Mutational analysis of a nanobody designed against PqqD

The target is the pyrroloquinoline quinone biosynthesis protein PqqD from candidate division MSBL1, or possibly one domain of it.

Target sequence: MELSKHAKVRMEKFGAVIFDTLKEDVFTTNEQGAEIVQLLQNGKSQREIIEELTNRYDENHDDIASDVNNFLDELAEKEILVGVE

Starting nanobody sequence: QVQLVESGGGLVRPGGSLRLSCAASGSVTSSMIYGWYRQAPGKQRELVARIVSPSDIYYADSVKGRFTISRDNAKNAVYLQMNSLKPEDTAVYYCNAGPLFGGLQDYWGQGTQVTVSS

Structure prediction before any mutation:
Amino acid sequence: MELSKHAKVRMEKFGAVIFDTLKEDVFTTNEQGAEIVQLLQNGKSQREIIEELTNRYDENHDDIASDVNNFLDELAEKEILVGVE
Amino acid sequence: QVQLVESGGGLVRPGGSLRLSCAASGSVTSSMIYGWYRQAPGKQRELVARIVSPSDIYYADSVKGRFTISRDNAKNAVYLQMNSLKPEDTAVYYCNAGPLFGGLQDYWGQGTQVTVSS
């Protein structure tokens, strides 16, 4: 899986702004969502993302996994994330 | 889908107290971030308080020491205790929720009116 070539990401203090230059859509996400997008840009898998966040945050692993899964599904639904199996 | 319903607003005199409640339903998790925002007529909506966890709570400078946010995960409820109310606290108060890790959109309630007036 990878970000669409039409998706442009700008990191901000509050999180990130994601531009879809093909559809001319704009999305925002929080700081932890920005971390997930950055990990995707660095070629990390869903499993690796969940593991890194579980190591960084004192949160329940299953809650992190659920949030990550839902976020990746949202990105795929918006066609920001492509190649999802 | 998460639905948020605020209650507890009303008319109160300066120096008084109100407790706002927000009931969350739907796909709610224990890691959900909740916040209270407010919007006075002719002003932009502003963040009042946000709770990530019992040890990770934010308050706007204008309400520190007077307002307290809390949550009850068993009831999927979030509260805003407002003490020492001032006329400048008059606004529509909105409950907000979103996932801690990600989310492209937050969820919003319809709002509850708080009026602080003699």

The site spans a target strand (F27 to T29), the adjoining N30, helical residues including Q32, I36, L53, Y57 and a stretch from D63 to E74, and a loop bearing E59. Numbering is sequential along each chain and follows no antibody scheme. All structures and effects on binding come from a predictive model, and none is measured. Each design mutates the parent, the best nanobody so far, which is replaced only where stated.

1. S30->A/F101->I alters CDR1, where S30 hydrogen-bonds to target D63, and CDR3, where F101 lies against target Q32, L53, Y57, E59, I64 and D67. For this variant, we would expect weaker binding than the parent's. No reliable pose emerges, and either the missing hydroxyl or the missing ring could be responsible.

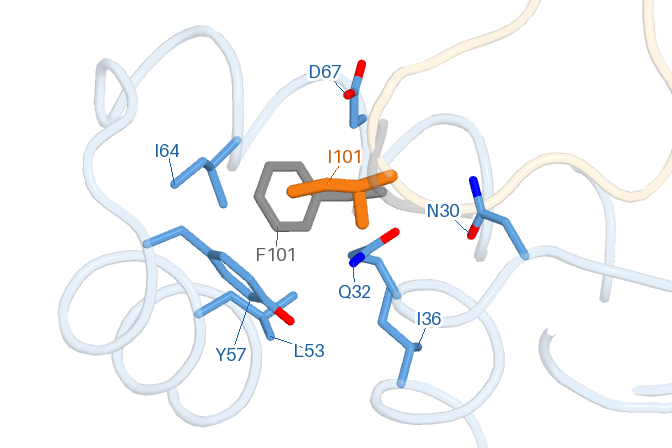
F101->I near target Q32, L53, Y57 and I64, with the old side chain gray, the new one orange and target residues blue. Here and below, any dashes link polar atoms that lie close in one sampled model; the text counts only contacts that most of the models share.

2. S30->V/P99->L replaces the same serine and a CDR3 proline whose backbone hydrogen-bonds to target N30. If the binder takes on both, its predicted engagement is impaired. L99 keeps that bond and reaches target D67, N70 and F71, while V30 only grazes D63. The extra packing may not offset losing a hydroxyl and proline's rigidity.

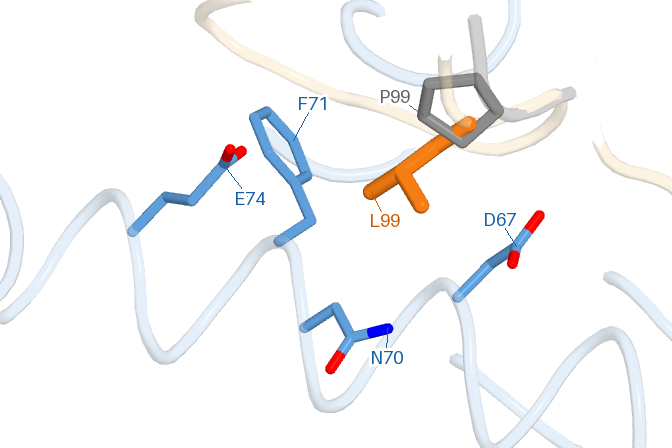
P99->L beside target D67, N70 and F71.

3. G103->Y/L104->Q changes a CDR3 glycine bonded through its backbone to target T29 and a leucine resting on target F27, F71, E74 and L75. The variant is predicted to bind about as well as the parent. The pose shifts, with Y103 covering target F27, F71, E74 and K78 and Q104 pairing backbones with T28. Tyrosine appears to take over the leucine's role.

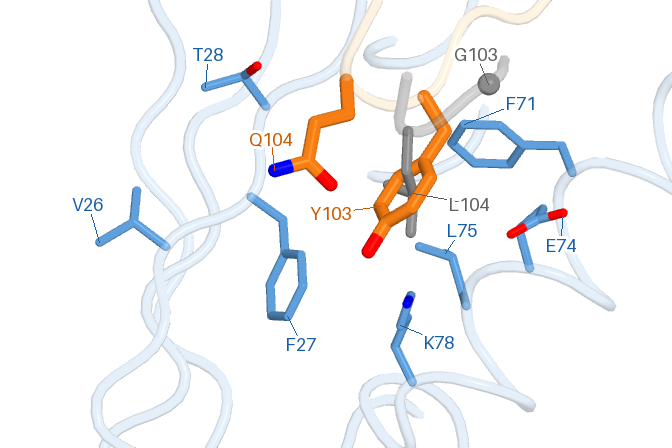
G103->Y/L104->Q with target F27, T28, F71 and E74.

4. F101->L/G102->D replaces the ring beside target L53 and Y57 and a glycine whose backbone hydrogen-bonds to target N30. The model suggests this variant binds far less strongly. It finds no dependable pose, so the smaller side chain and the added charge cannot be judged separately.

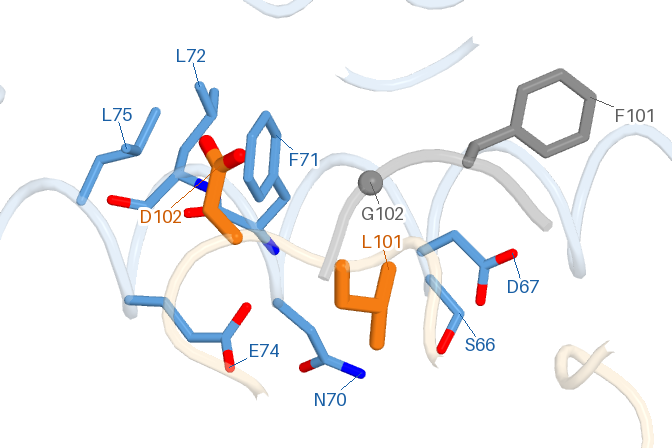
F101->L/G102->D laid onto the parent's pose, near target D67, F71 and E74.

5. F101->Y/G102->Y puts tyrosine at the same positions, next to target Y57 and N30. Versus the parent, it is predicted to bind far worse, and its placement is uncertain. A hydroxyl may suit the largely nonpolar pocket poorly, or a ring may not fit where glycine sat.

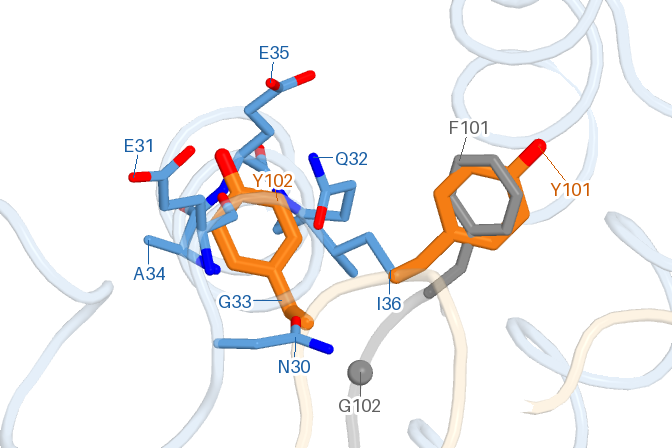
F101->Y/G102->Y overlaid on the parent's pose, with target N30, Q32 and I36.

6. T29->S removes a methyl group from a CDR1 residue that only brushes target D67. The mutation is predicted to be binding-neutral. Serine makes the same marginal contact, suggesting that the methyl contributes little.

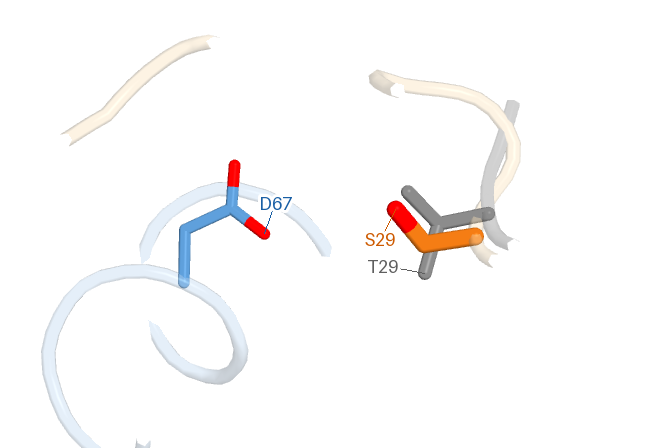
T29->S beside target D67.

7. G102->D alone replaces the glycine bonded to target N30. Here we would expect much weaker binding than the parent's. No convincing pose is found, so aspartate by itself could account for design 4. The close backbone approach probably leaves little room for a side chain, or needs a conformation that favors glycine.

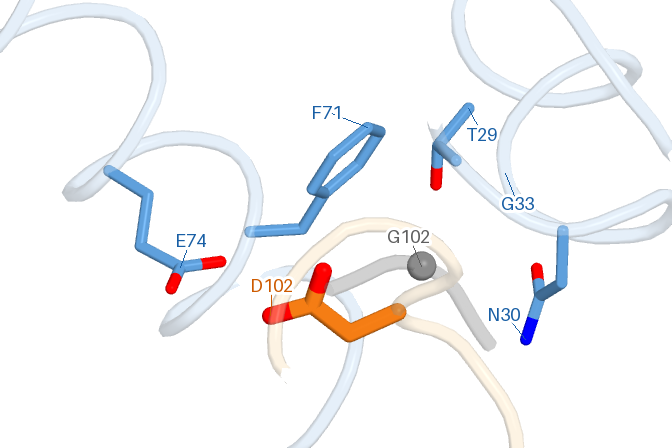
G102->D superposed on the parent's pose, near target T29, N30 and F71.

8. S31->T adds a methyl group to a CDR1 serine in faint contact with target E59, D63 and D67. With this mutation, predicted engagement is enhanced, and the design becomes the parent. T31 packs against E59 and hydrogen-bonds to D67, so branching plausibly adds contact while orienting the hydroxyl toward the acid.

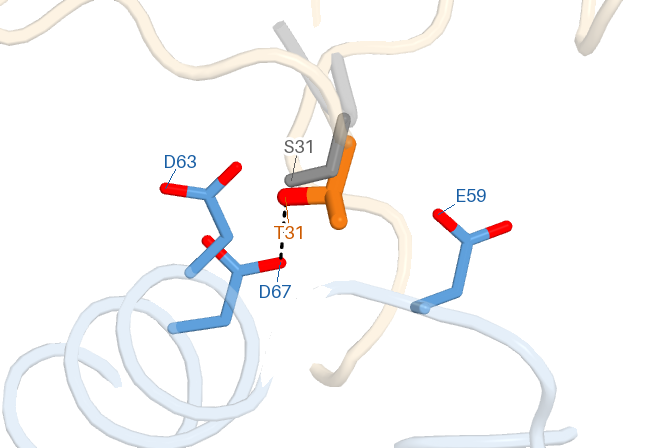
S31->T among target E59, D63 and D67.

9. L100->S/G103->Y replaces a CDR3 leucine that leans on target Q32 and bonds through its backbone to N30, and a glycine now only skimming target T28 to N30. The variant is expected to bind far less avidly than the parent, and has no trustworthy pose. Tyrosine was tolerated in design 3, which casts suspicion on serine, although the surrounding sequence differs.

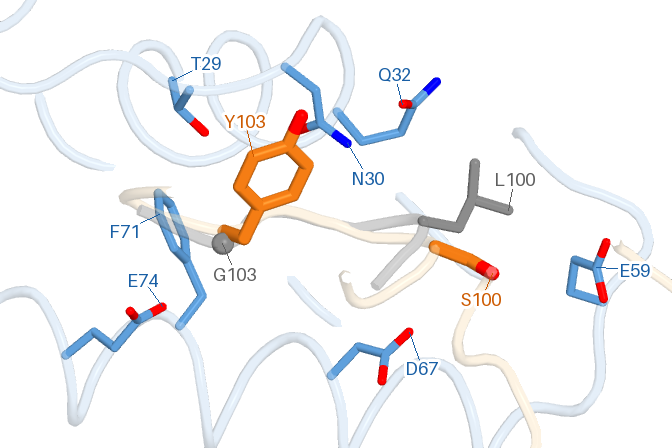
L100->S/G103->Y with target N30, Q32, F71 and E74.

10. F101->Y/L104->I alters the ring enclosed by target Q32, I36, L53, Y57, I64 and D67, and a leucine that now just grazes target T28. The variant probably binds far less strongly, according to the model, which cannot place it reliably. Since L104 makes so little contact, burying a hydroxyl at 101 is the likelier cause.

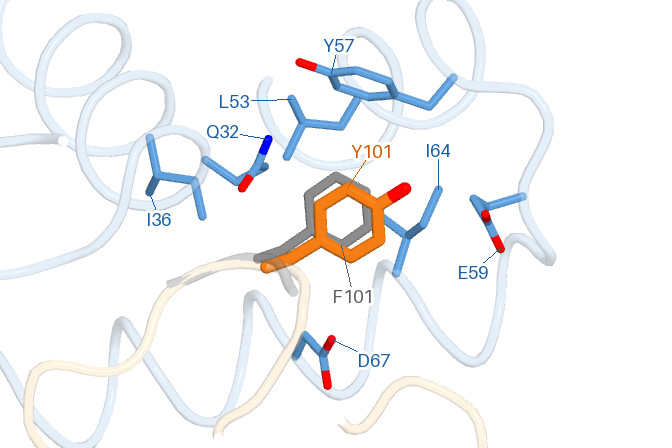
F101->Y among target I36, L53, Y57 and I64.

11. F101->T/G103->N introduces polar residues in place of that ring and the glycine skimming target T28 to N30. Versus the parent, modelled binding is far worse. No dependable pose results; threonine would presumably underfill the pocket, though asparagine may also contribute.

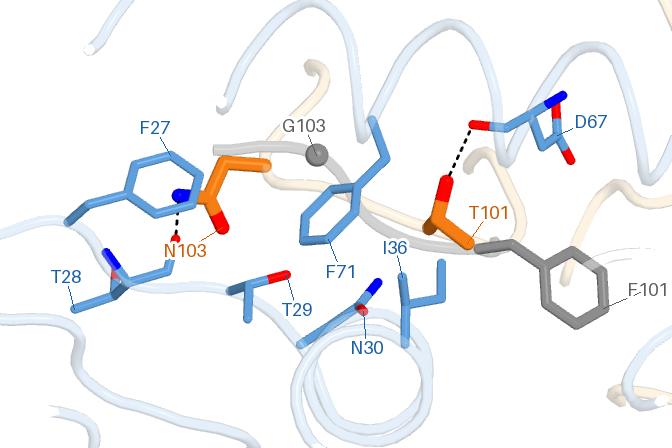
F101->T/G103->N near target T28, N30, I36 and F71.

12. G103->T/L104->G changes the two CDR3 residues lying loosely by target T28. The pair is a predicted gain for binding and is carried forward. T103 packs against target F27, F71 and E74 and hydrogen-bonds to E74, while G104 makes no lasting contact. Threonine seems suited to this mixed aromatic and acidic patch, and removing leucine may give it room, but neither mutation is tested alone.

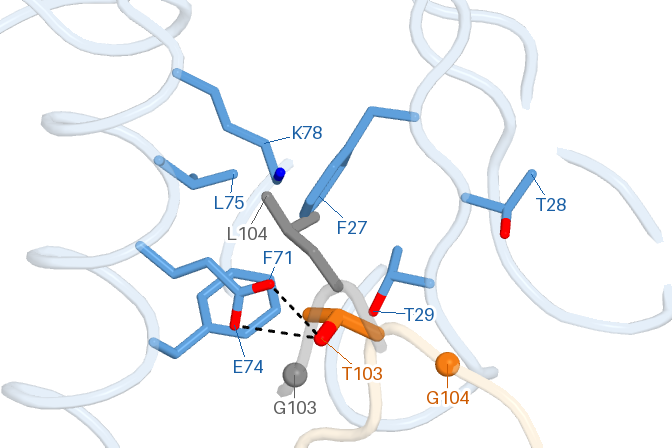
G103->T/L104->G with target F27, F71 and E74.

13. S30->I/G102->L enlarges a serine that now packs on target D63 and bonds through its backbone to D67, and the glycine bonded to target T29 and N30. We would expect far weaker binding than the parent's. The pose is unresolved, consistent with intolerance of side chains at 102, although isoleucine may share the blame.

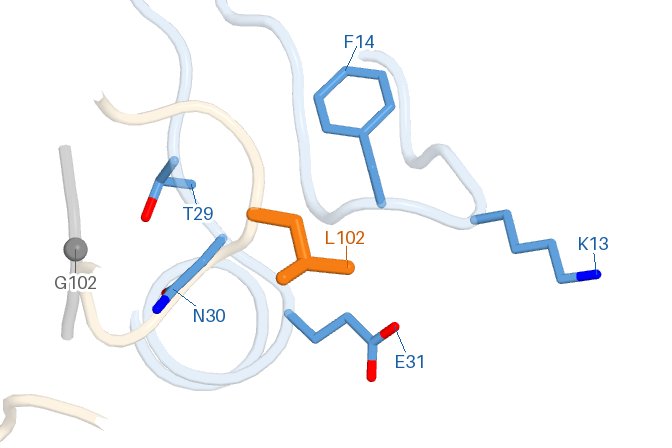
G102->L laid onto the parent's pose, near target T29, N30 and E31.

14. D56->R/G98->E changes a CDR2 and a CDR3 residue, neither in steady contact with the target. If the binder takes on both, its predicted engagement is enhanced, and this design becomes the parent. Binder R56 lies against target Y57, binder S53 gains a hydrogen bond to that tyrosine's backbone, and E98 brushes target N30. Arginine may suit an aromatic ring on an acidic surface better than aspartate does, but the credit cannot be divided.

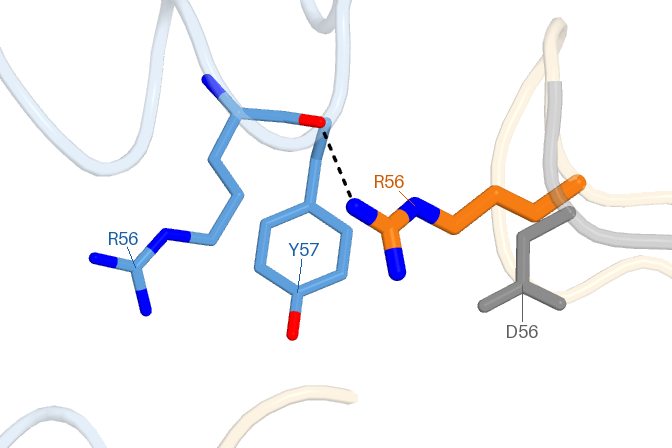
D56->R beside target R56 and Y57.

15. T31->S/T103->G reverts two threonines, the first contacting target E59, D63 and D67, the second now packing on target F27 and bonding through its backbone to T28. The variant is predicted to bind far less avidly than the parent. S31 retains a hydrogen bond to D67 but loses its packing, and G103 scarcely reaches E74. Close packing therefore seems to matter beyond the hydroxyl alone.

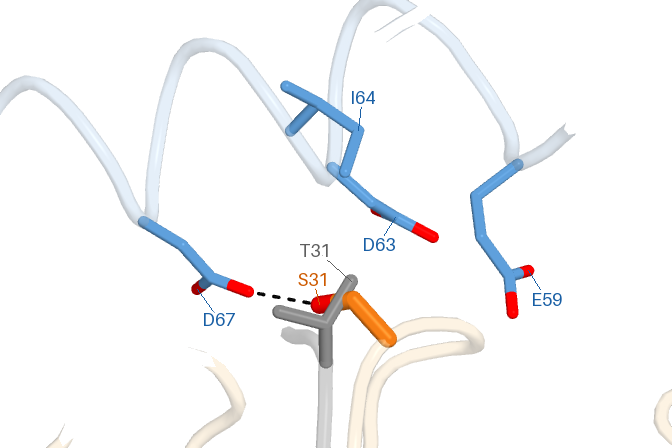
T31->S among target E59, D63 and D67.

16. P99->G removes the proline ring from a residue whose backbone bonds to target N30. In the model, this variant binds less strongly. The bond survives, but binder S30 and T31 lose their backbone bonds to target D67. As in design 2, proline may help by holding CDR3 in shape.

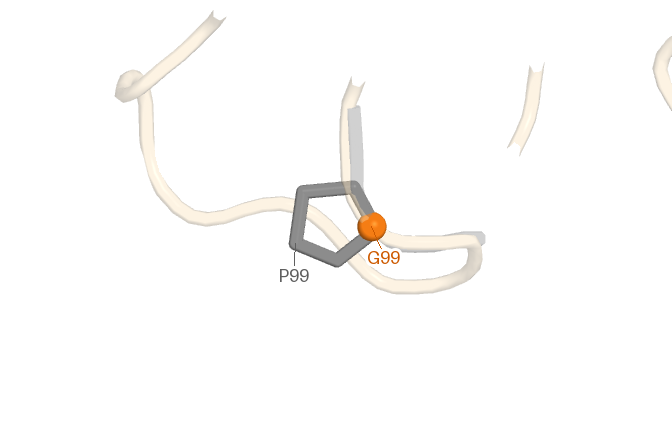
P99->G, with no target residue close enough to be drawn.

17. S55->Y/F101->V replaces a CDR2 serine at the edge of target Y57 and D58, and the ring whose pocket now includes target V68 and F71. Versus the parent, predicted binding is far worse, with no reliable pose. Valine is probably too small for the pocket, while the tyrosine's effect remains unknown.

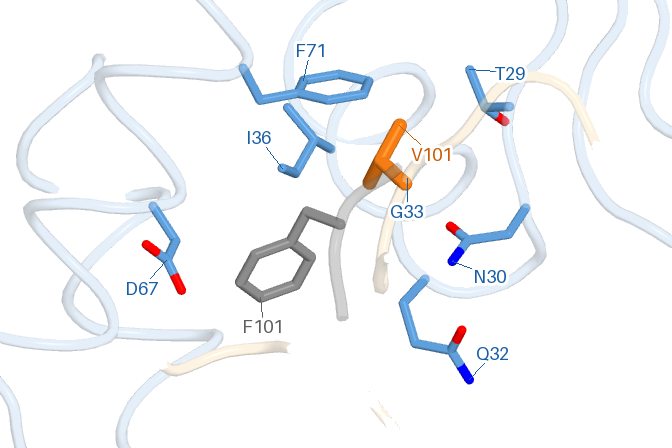
F101->V overlaid on the parent's pose, near target Q32, I36 and F71.

18. T31->I/F101->R replaces the threonine hydrogen-bonded to target D67 and the same enclosed ring. The pair is a large predicted loss for binding. The pose shifts, leaving R101 in glancing contact with target T29, F71 and E74, while I31 meets Q32, Y57, I64 and D67. The pocket apparently excludes the charge, and isoleucine does not compensate.

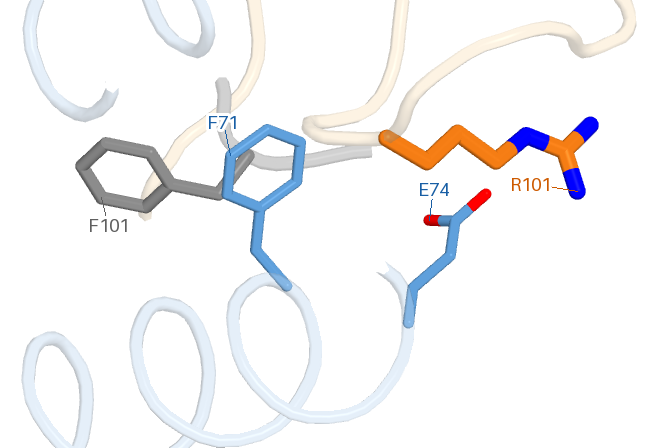
F101->R near target F71 and E74, with the parent laid onto the new pose.

19. T31->R places a positive charge where threonine contacts target E59, D63 and D67. For this variant, we would expect weaker binding than the parent's. R31 forms salt bridges with E59 and D63, but the side-chain hydrogen bond to D67 disappears, as do binder S30's contacts with D63 and D67. Exposed salt bridges may not repay disturbing a snug fit.

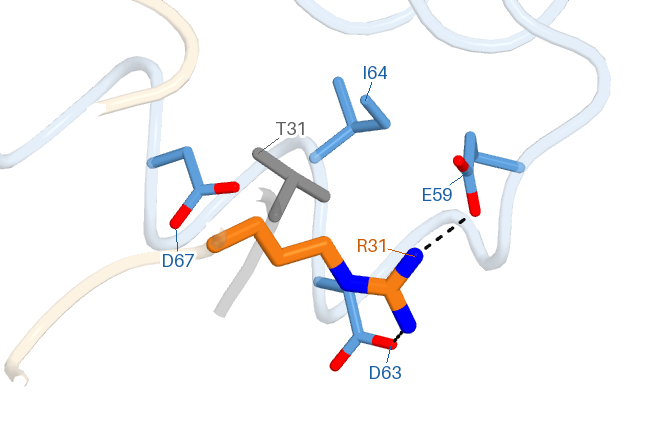
T31->R among target E59, D63 and D67.

The best design overall is design 14, which carries S31->T/D56->R/G98->E/G103->T/L104->G. Its interface is modelled with confidence, and it is predicted to bind far better than the starting nanobody.

Final sequence: QVQLVESGGGLVRPGGSLRLSCAASGSVTSTMIYGWYRQAPGKQRELVARIVSPSRIYYADSVKGRFTISRDNAKNAVYLQMNSLKPEDTAVYYCNAEPLFGTGQDYWGQGTQVTVSS

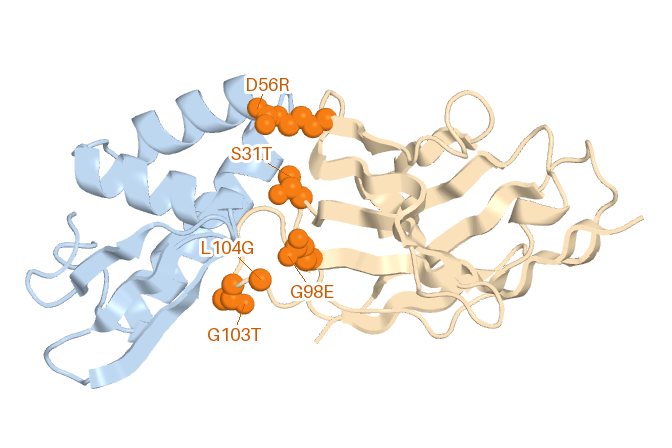
The final complex, with the target pale blue, the binder pale orange and the side chains that differ from the start as orange spheres.

The predictions favor a CDR3 with phenylalanine at 101, filling the pocket lined by target I36, L53, Y57, I64, V68 and F71. Every design replacing it fares worse, although each also carries another mutation. Around it, they favor proline at 99, probably leucine at 100, and glycine at 102, whose backbones all bond to target N30. Threonine at 103, paired with glycine at 104, covers target F27.

In CDR1, the predictions favor a compact threonine at 31 against target E59, D63 and D67, probably with serine at 30. CDR2 rests on target Y57, with arginine at 56 favored in combination with glutamate at 98, and framework R71 forms a salt bridge with target E59. The changes to avoid are side chains at 102, smaller, polar or charged replacements at 101, loss of the proline at 99, and arginine at 31, however complementary its charge appears.